# A minibinder against a bacterial four-helix bundle

The target is a four-helix bundle protein from the bacterial candidate phyla, possibly one domain of a larger protein.

Target sequence: MKVDDLIVYNKLFNLAIEIHYLTLEFPKYELYEIGSQLRRSSNSAPANLAEGFGNKYTKIYSISISRAQGEIRETVHHLKIAHRKSYLEKERLNYFLDQYDECGRMLYSLNLSILKKKNKSDS

Starting binder, 75 residues: DPQLEFFALRSKFLKLAAKVKRQTGGDPNTPASRAVKKASRRFNELRDKANRGEPITPDDVRSARRLYEEARRAA

Backbone model:
């Protein structure tokens, strides 16, 4: 099984692409400031998931999921700042917040599933 | 790459949709609002396709672009 078989991985990957195009609409000064921060954190979310995926050590996989959730929170933070600076409209902000909230819930459920398996296979 | 073209086009569409919502006050019964709703259904369908890991085709992009241009002209 590959990480791209996970729906949440594909959603985070595609959201990172959407964030990339969003940052190109910012004032040129911000392209390498908040725009760069957004591209980094949005790309890091699926990257962390991919890094831990398939690891037989449950802790390592669970830590990677937690790191992806942290990158989601950072991306949301920067999106809120970008909106307050008038770089994107409220409707577009709400779209991204809704998408990232869904991804966060999927990651939470994935992490619970992994931890349940560990408890069952206690050694 | 059709998937990159799709997401670039979708970014433009989301900006247009936000503009139409502001201009119409959210009224669903304007020509611009109806065109945006029609385009939105297609963009959402294709995004869901991409999220399932299915490839976005050149025909998918063409269909989305046609609806985007229709909405843009109606706005």
């Amino acid at each position: 099984m590959k990480v791209d078989d996970l729906i949440v991985y594909n959603k985070l990957f595609n959201l990172a692409i959407e964030i990339h195009y969003l940052t190109l609409e910012f004032p040129k000064y911000e392209l390498y400031e908040i725009g760069s921060q957004l591209r980094r954190s949005s790309n890091s979310a699926p990257a962390n998931l991919a890094e831990g995926f398939g690891n037989k050590y449950t802790k390592i996989y669970s830590i990677s999921i937690s790191r992806a959730q942290g990158e989601i929170r950072e991306t949301v933070h920067h999106l809120k700042i970008a909106h307050r600076k008038s770089y994107l409209e409220k409707e577009r902000l709400n779209y991204f917040l809704d998408q990232y909230d869904e991804c966060g819930r999927m990651l939470y459920s994935l992490n619970l599933s992994i931890l349940k398996k560990k408890n069952k296979s206690d050694s | 790459d059709p998937q990159l073209e799709f997401f670039a086009l979708r970014s433009k569409f989301l900006k247009l949709a936000a503009k139409v919502k502001r201009q119409t006050g959210g009224d669903p019964n304007t020509p611009a609002s109806r065109a945006v709703k029609k385009a939105s259904r297609r963009f959402n369908e294709l995004r869901d396709k991409a999220n399932r890991g299915e490839p976005i085709t050149p025909d998918d992009v063409r269909s989305a672009r046609r609806l985007y241009e229709e909405a843009r002209r109606a706005a």

The site spans two helical stretches of the target, I7 to E25 and E91 to Q99, along with the loop residue E89. All structures and effects on binding here are a model's informed guesses, not measurements. Mutations are in the binder, and each variant is built on and compared with the current lead, initially the starting design.

## Along binder helix 1

The first variant is A to R at position 18, where alanine grazes target E89. It is predicted to lose affinity. The model cannot place it reliably, so a charge that might complement E89 brings no benefit, perhaps for lack of room.

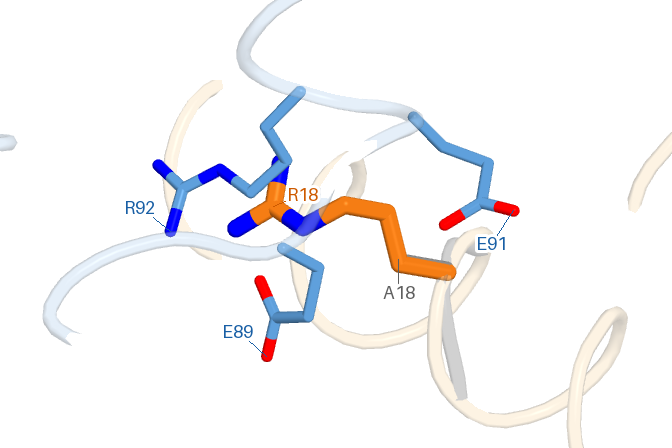
A to R at 18, overlaid on the earlier pose near target E89, E91 and R92, with the old side chain gray, the new one orange and target residues blue. Here and below, any dashes link polar atoms that lie close in one sampled model; the text follows the consensus of the predictions, so the two can differ.

Next is Q to T at position 3, where glutamine hydrogen-bonds to target N14. The mutation may leave the binder about as potent as the current lead, and is not kept. Threonine makes no stable contact, suggesting that the hydrogen bond contributes little.

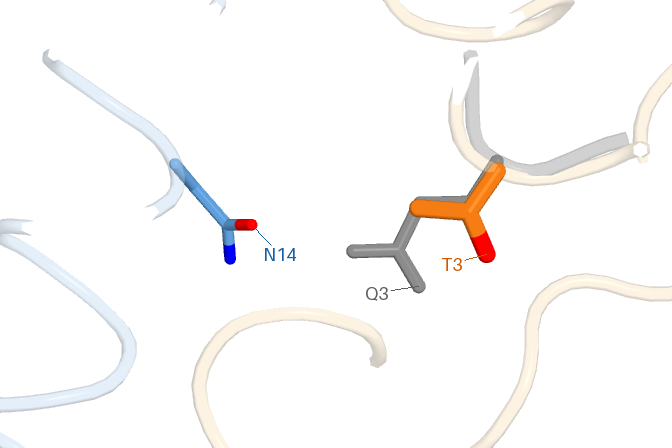
Q to T at 3, beside target N14.

K to Y at position 21 replaces a lysine lying against target E91. The substitution sharply reduces predicted affinity. No dependable pose emerges, but losing a flexible, positive side chain beside a glutamate is a plausible cause.

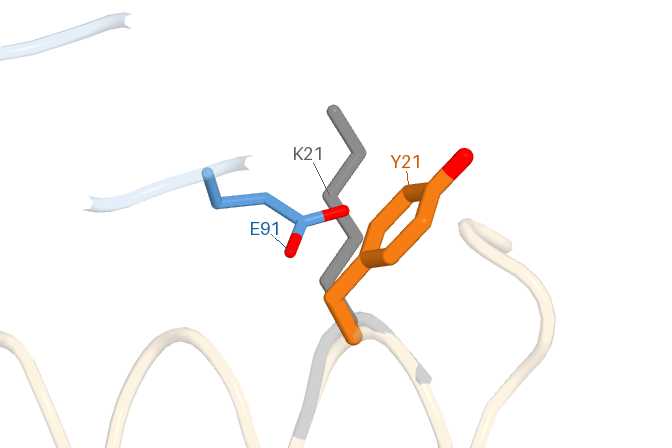
K to Y at 21, overlaid on the earlier pose near target E91.

A to E at position 18 revisits the alanine that brushes target E89. For modelled binding, this is highly detrimental. The pose is again uncertain. With both charges disfavored, size is the likely shared problem, and repulsion from target E89 and E91 may add to it here.

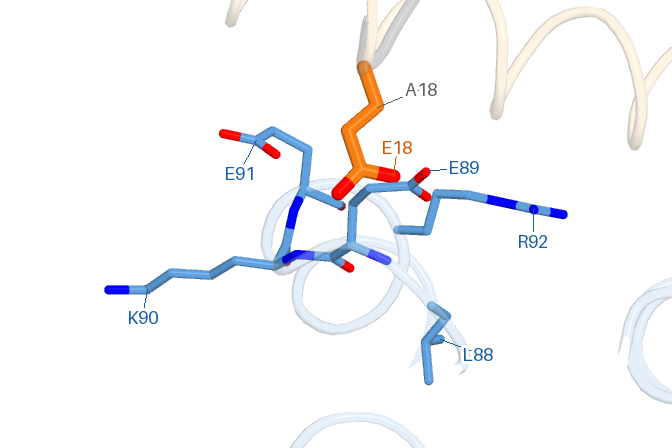
A to E at 18, overlaid on the earlier pose near target L88 through R92.

F to W at position 7 enlarges a ring resting on target N14, I17 and E18. With this mutation, the binder is expected to bind less strongly. Its placement becomes unreliable, possibly because the indole outgrows the space that phenylalanine fills.

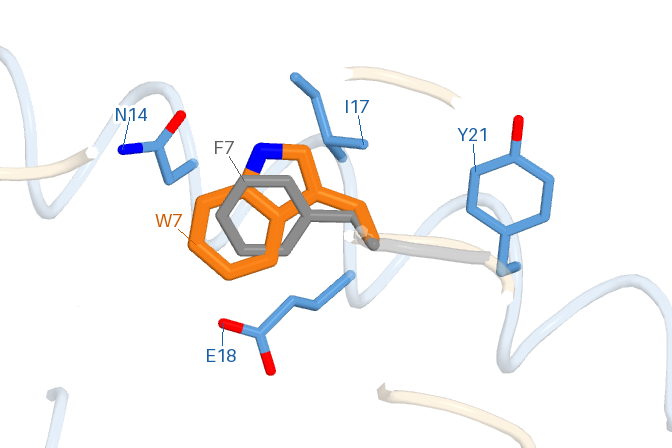
F to W at 7, overlaid on the earlier pose near target N14, I17, E18 and Y21.

## Around target N14

On helix 2, A to S at position 50 changes an alanine in light contact with target N10 and N14. The variant gains predicted affinity and becomes the current lead. Serine hydrogen-bonds to N14, probably helping by supplying a polar partner with little added bulk.

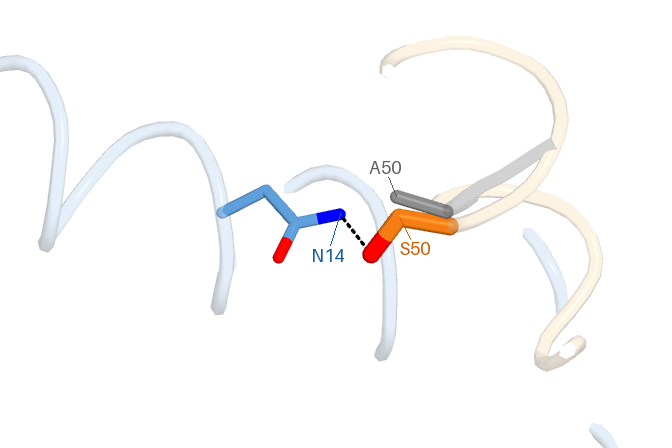
A to S at 50, beside target N14.

Q to F at position 3 replaces the glutamine that hydrogen-bonds to target N14. The model suggests a more potent binder, and the mutation is carried forward. The ring settles against target F13 and I17, while binder L4 loses its packing with I17. Covering this hydrophobic patch seems worth more than the hydrogen bond that threonine showed to be dispensable.

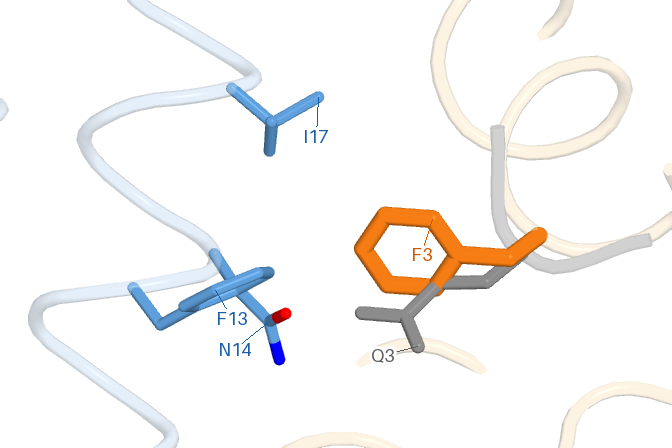
Q to F at 3, with target F13, N14 and I17.

R to N at position 47 shortens a helix 2 arginine that skims target N14, E18, Y95 and Q99. The substitution reduces computed affinity. The binder adopts a different pose, with the asparagine only grazing target N43. Arginine's light contacts may therefore help set the orientation.

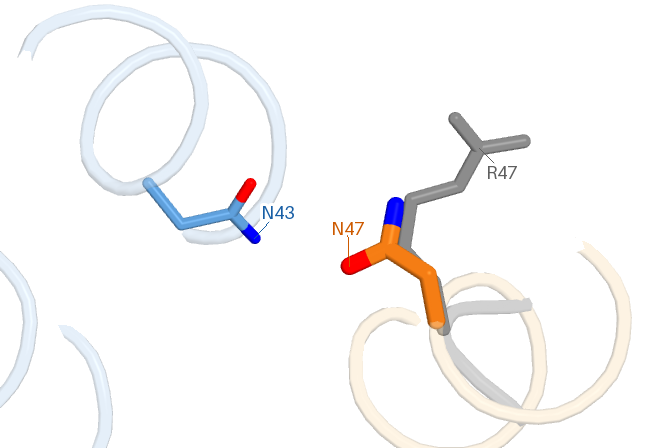
R to N at 47 near target N43, with the old binder overlaid on the new pose.

## Facing target Y21, E25, E91 and R92

L to H at position 4 alters a leucine at the fringe of target Y21. As far as predicted binding goes, this is detrimental. Histidine both packs against Y21 and hydrogen-bonds to it, so the contacts do not explain the loss.

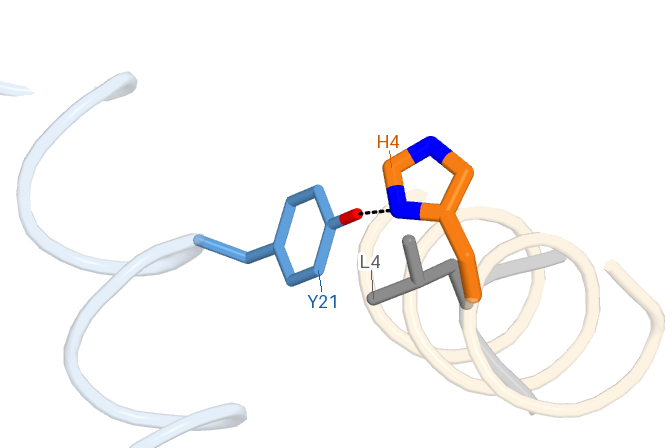
L to H at 4, beside target Y21.

K to R at position 15 exchanges a lysine resting against target E25. The binder is expected to bind about as strongly, and the current lead stands. Arginine makes the same contact, so either long, positive side chain seems to serve.

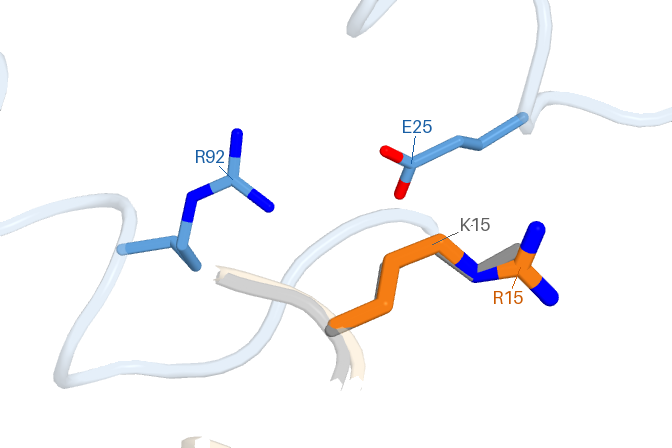
K to R at 15, with target E25 and R92.

L to N at position 14 replaces a leucine just reaching target R92. The variant loses a great deal of predicted affinity. Asparagine contacts and hydrogen-bonds to target E25, but the pose shifts. Binder F3 trades target F13 for N14, binder F7 leaves target N14 and I17, and binder R10 approaches the like-charged target R92. Although binder L4 regains target I17, the displaced rings probably cost more than the new contacts repay.

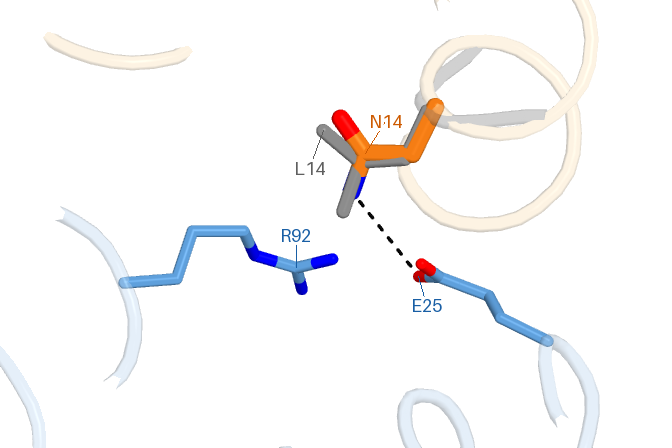
L to N at 14 near target E25 and R92, with the old binder overlaid on the new pose.

A to P at position 8 changes an alanine seated against target Y21. This may render the binder less potent than the current lead. Proline keeps that contact, but binder S11 loses its packing with Y21. Lacking a backbone NH, proline probably distorts the helix.

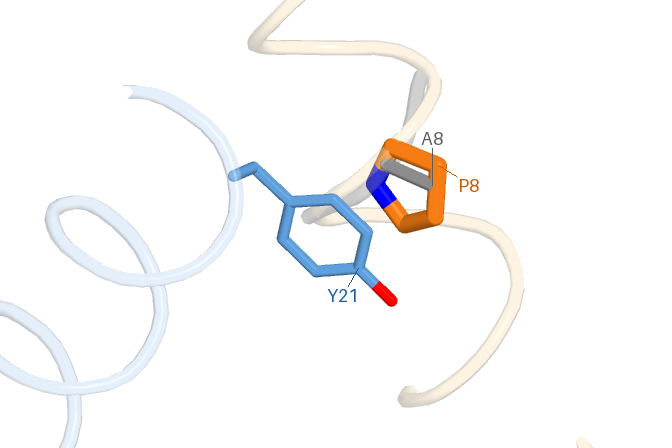
A to P at 8, beside target Y21.

K to R at position 21 swaps a lysine that, in the current lead, both lies against target E91 and forms a salt bridge with it. The substitution is roughly neutral for predicted affinity and is not adopted. Arginine preserves both interactions. Set beside the tyrosine variant, this suggests a preference for a long, positive side chain.

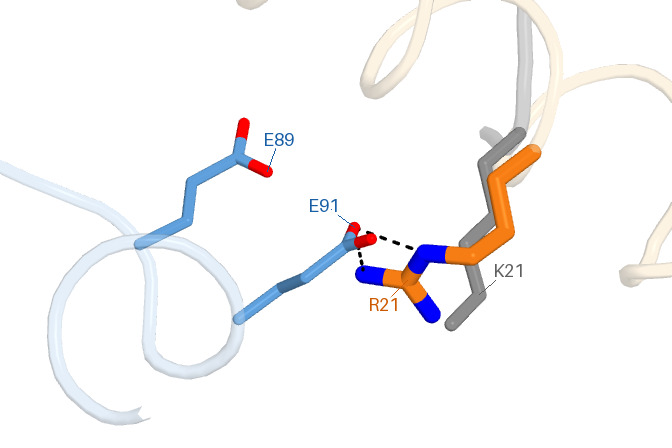
K to R at 21, with target E89 and E91.

## Target E18 and the E89 loop

R to F at position 10 replaces an arginine that forms a salt bridge with target E18 and a hydrogen bond with target Y95. For modelled binding, the mutation is beneficial, and this variant becomes the current lead. The ring packs against both residues. Binder S11 gains a hydrogen bond to target R92, while binder L14 and A18 settle against target Y95 and E89, respectively. Packing is lost between binder S11 and target Y21, and between binder K15 and target E25. A closer fit along the target's E89 to Y95 stretch may outweigh the lost salt bridge.

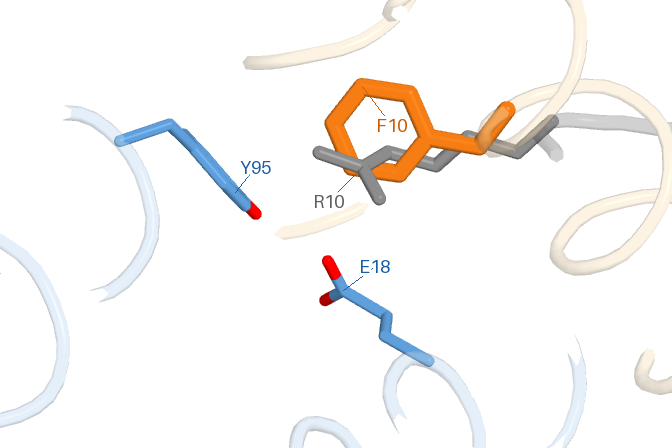
R to F at 10, with target E18 and Y95.

R to F at position 47 changes an arginine that now sits near target K11, a like charge. The binder is expected to bind far less strongly. No trustworthy pose results, even though the apparent repulsion is removed. As with asparagine, the loss may reflect a need for arginine's reach or charge near target E18.

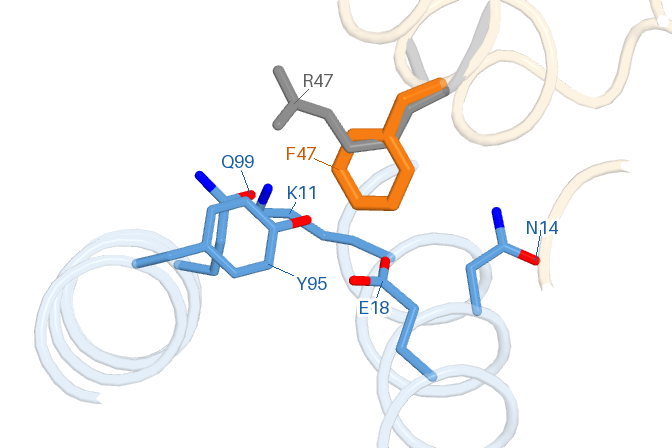
R to F at 47, overlaid on the earlier pose near target K11, N14, E18, Y95 and Q99.

F to N at position 7 replaces a ring that now spans target N14, I17, E18 and Y21. The variant loses predicted affinity. Asparagine retains only the packing with I17 and Y21, and binder R47 is no longer close to target K11. Since tryptophan is also disfavored, phenylalanine appears well sized for this surface.

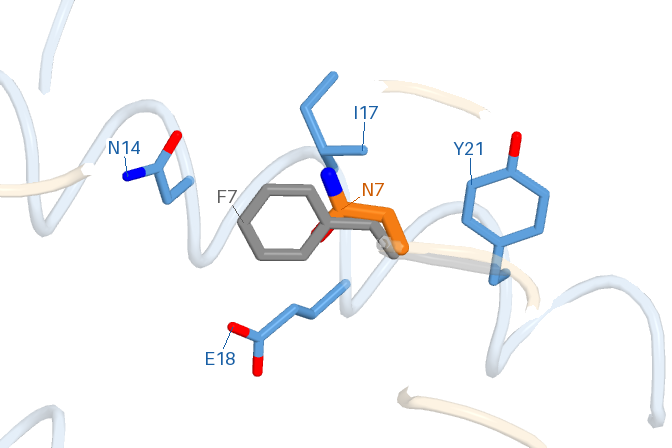
F to N at 7, with target N14, I17, E18 and Y21.

R to P at position 22 replaces an arginine salt-bridged to target E89. The model suggests a much less potent binder and offers no reliable pose. Proline cannot form the salt bridge and may also disrupt the helix, and this variant cannot separate the two effects.

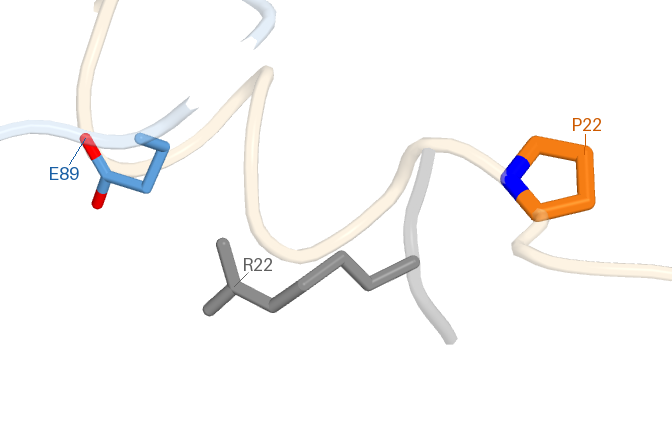
R to P at 22, overlaid on the earlier pose near target E89.

## What this target wants

The best design carries A to S at position 50, Q to F at position 3 and R to F at position 10. It is predicted to bind far better than the starting design, with a confidently modelled interface.

Final sequence: DPFLEFFALFSKFLKLAAKVKRQTGGDPNTPASRAVKKASRRFNELRDKSNRGEPITPDDVRSARRLYEEARRAA

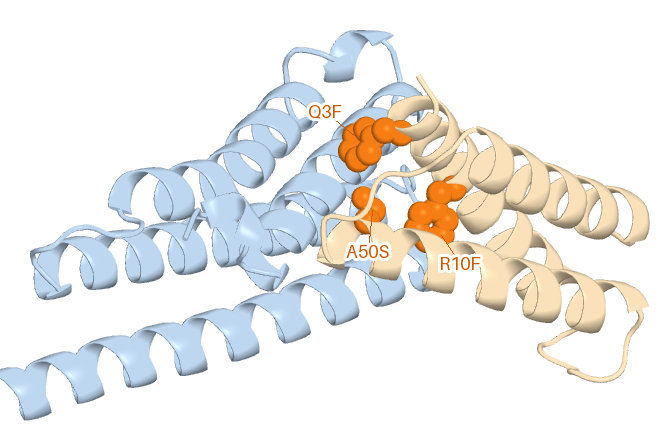
The final complex, with the target pale blue, the binder pale orange and side chains that differ from the start as orange spheres.

The predictions favor a row of phenylalanines on binder helix 1: F3 against target F13 and I17, F7 across target N14, I17, E18 and Y21, and F10 against target E18 and Y95. Beside them, they favor keeping the binder's leucines at 4 and 14 and alanines at 8 and 18.

Polar contacts complete the modelled interface. The predictions favor lysine or arginine at binder position 21 for target E91, arginine at 22 for target E89, and arginine at 47 despite nearby target K11. Binder S50 and N51 hydrogen-bond to target N14, and binder S11 to target E25 and R92, though of these three positions only 50 is tested.

The predictions argue against proline at binder positions 8 and 22, long charged side chains at 18, tryptophan or asparagine at 7, and the aromatic replacements tried at 21 and 47. They also caution against trading the leucines for polar residues, even when a new hydrogen bond appears.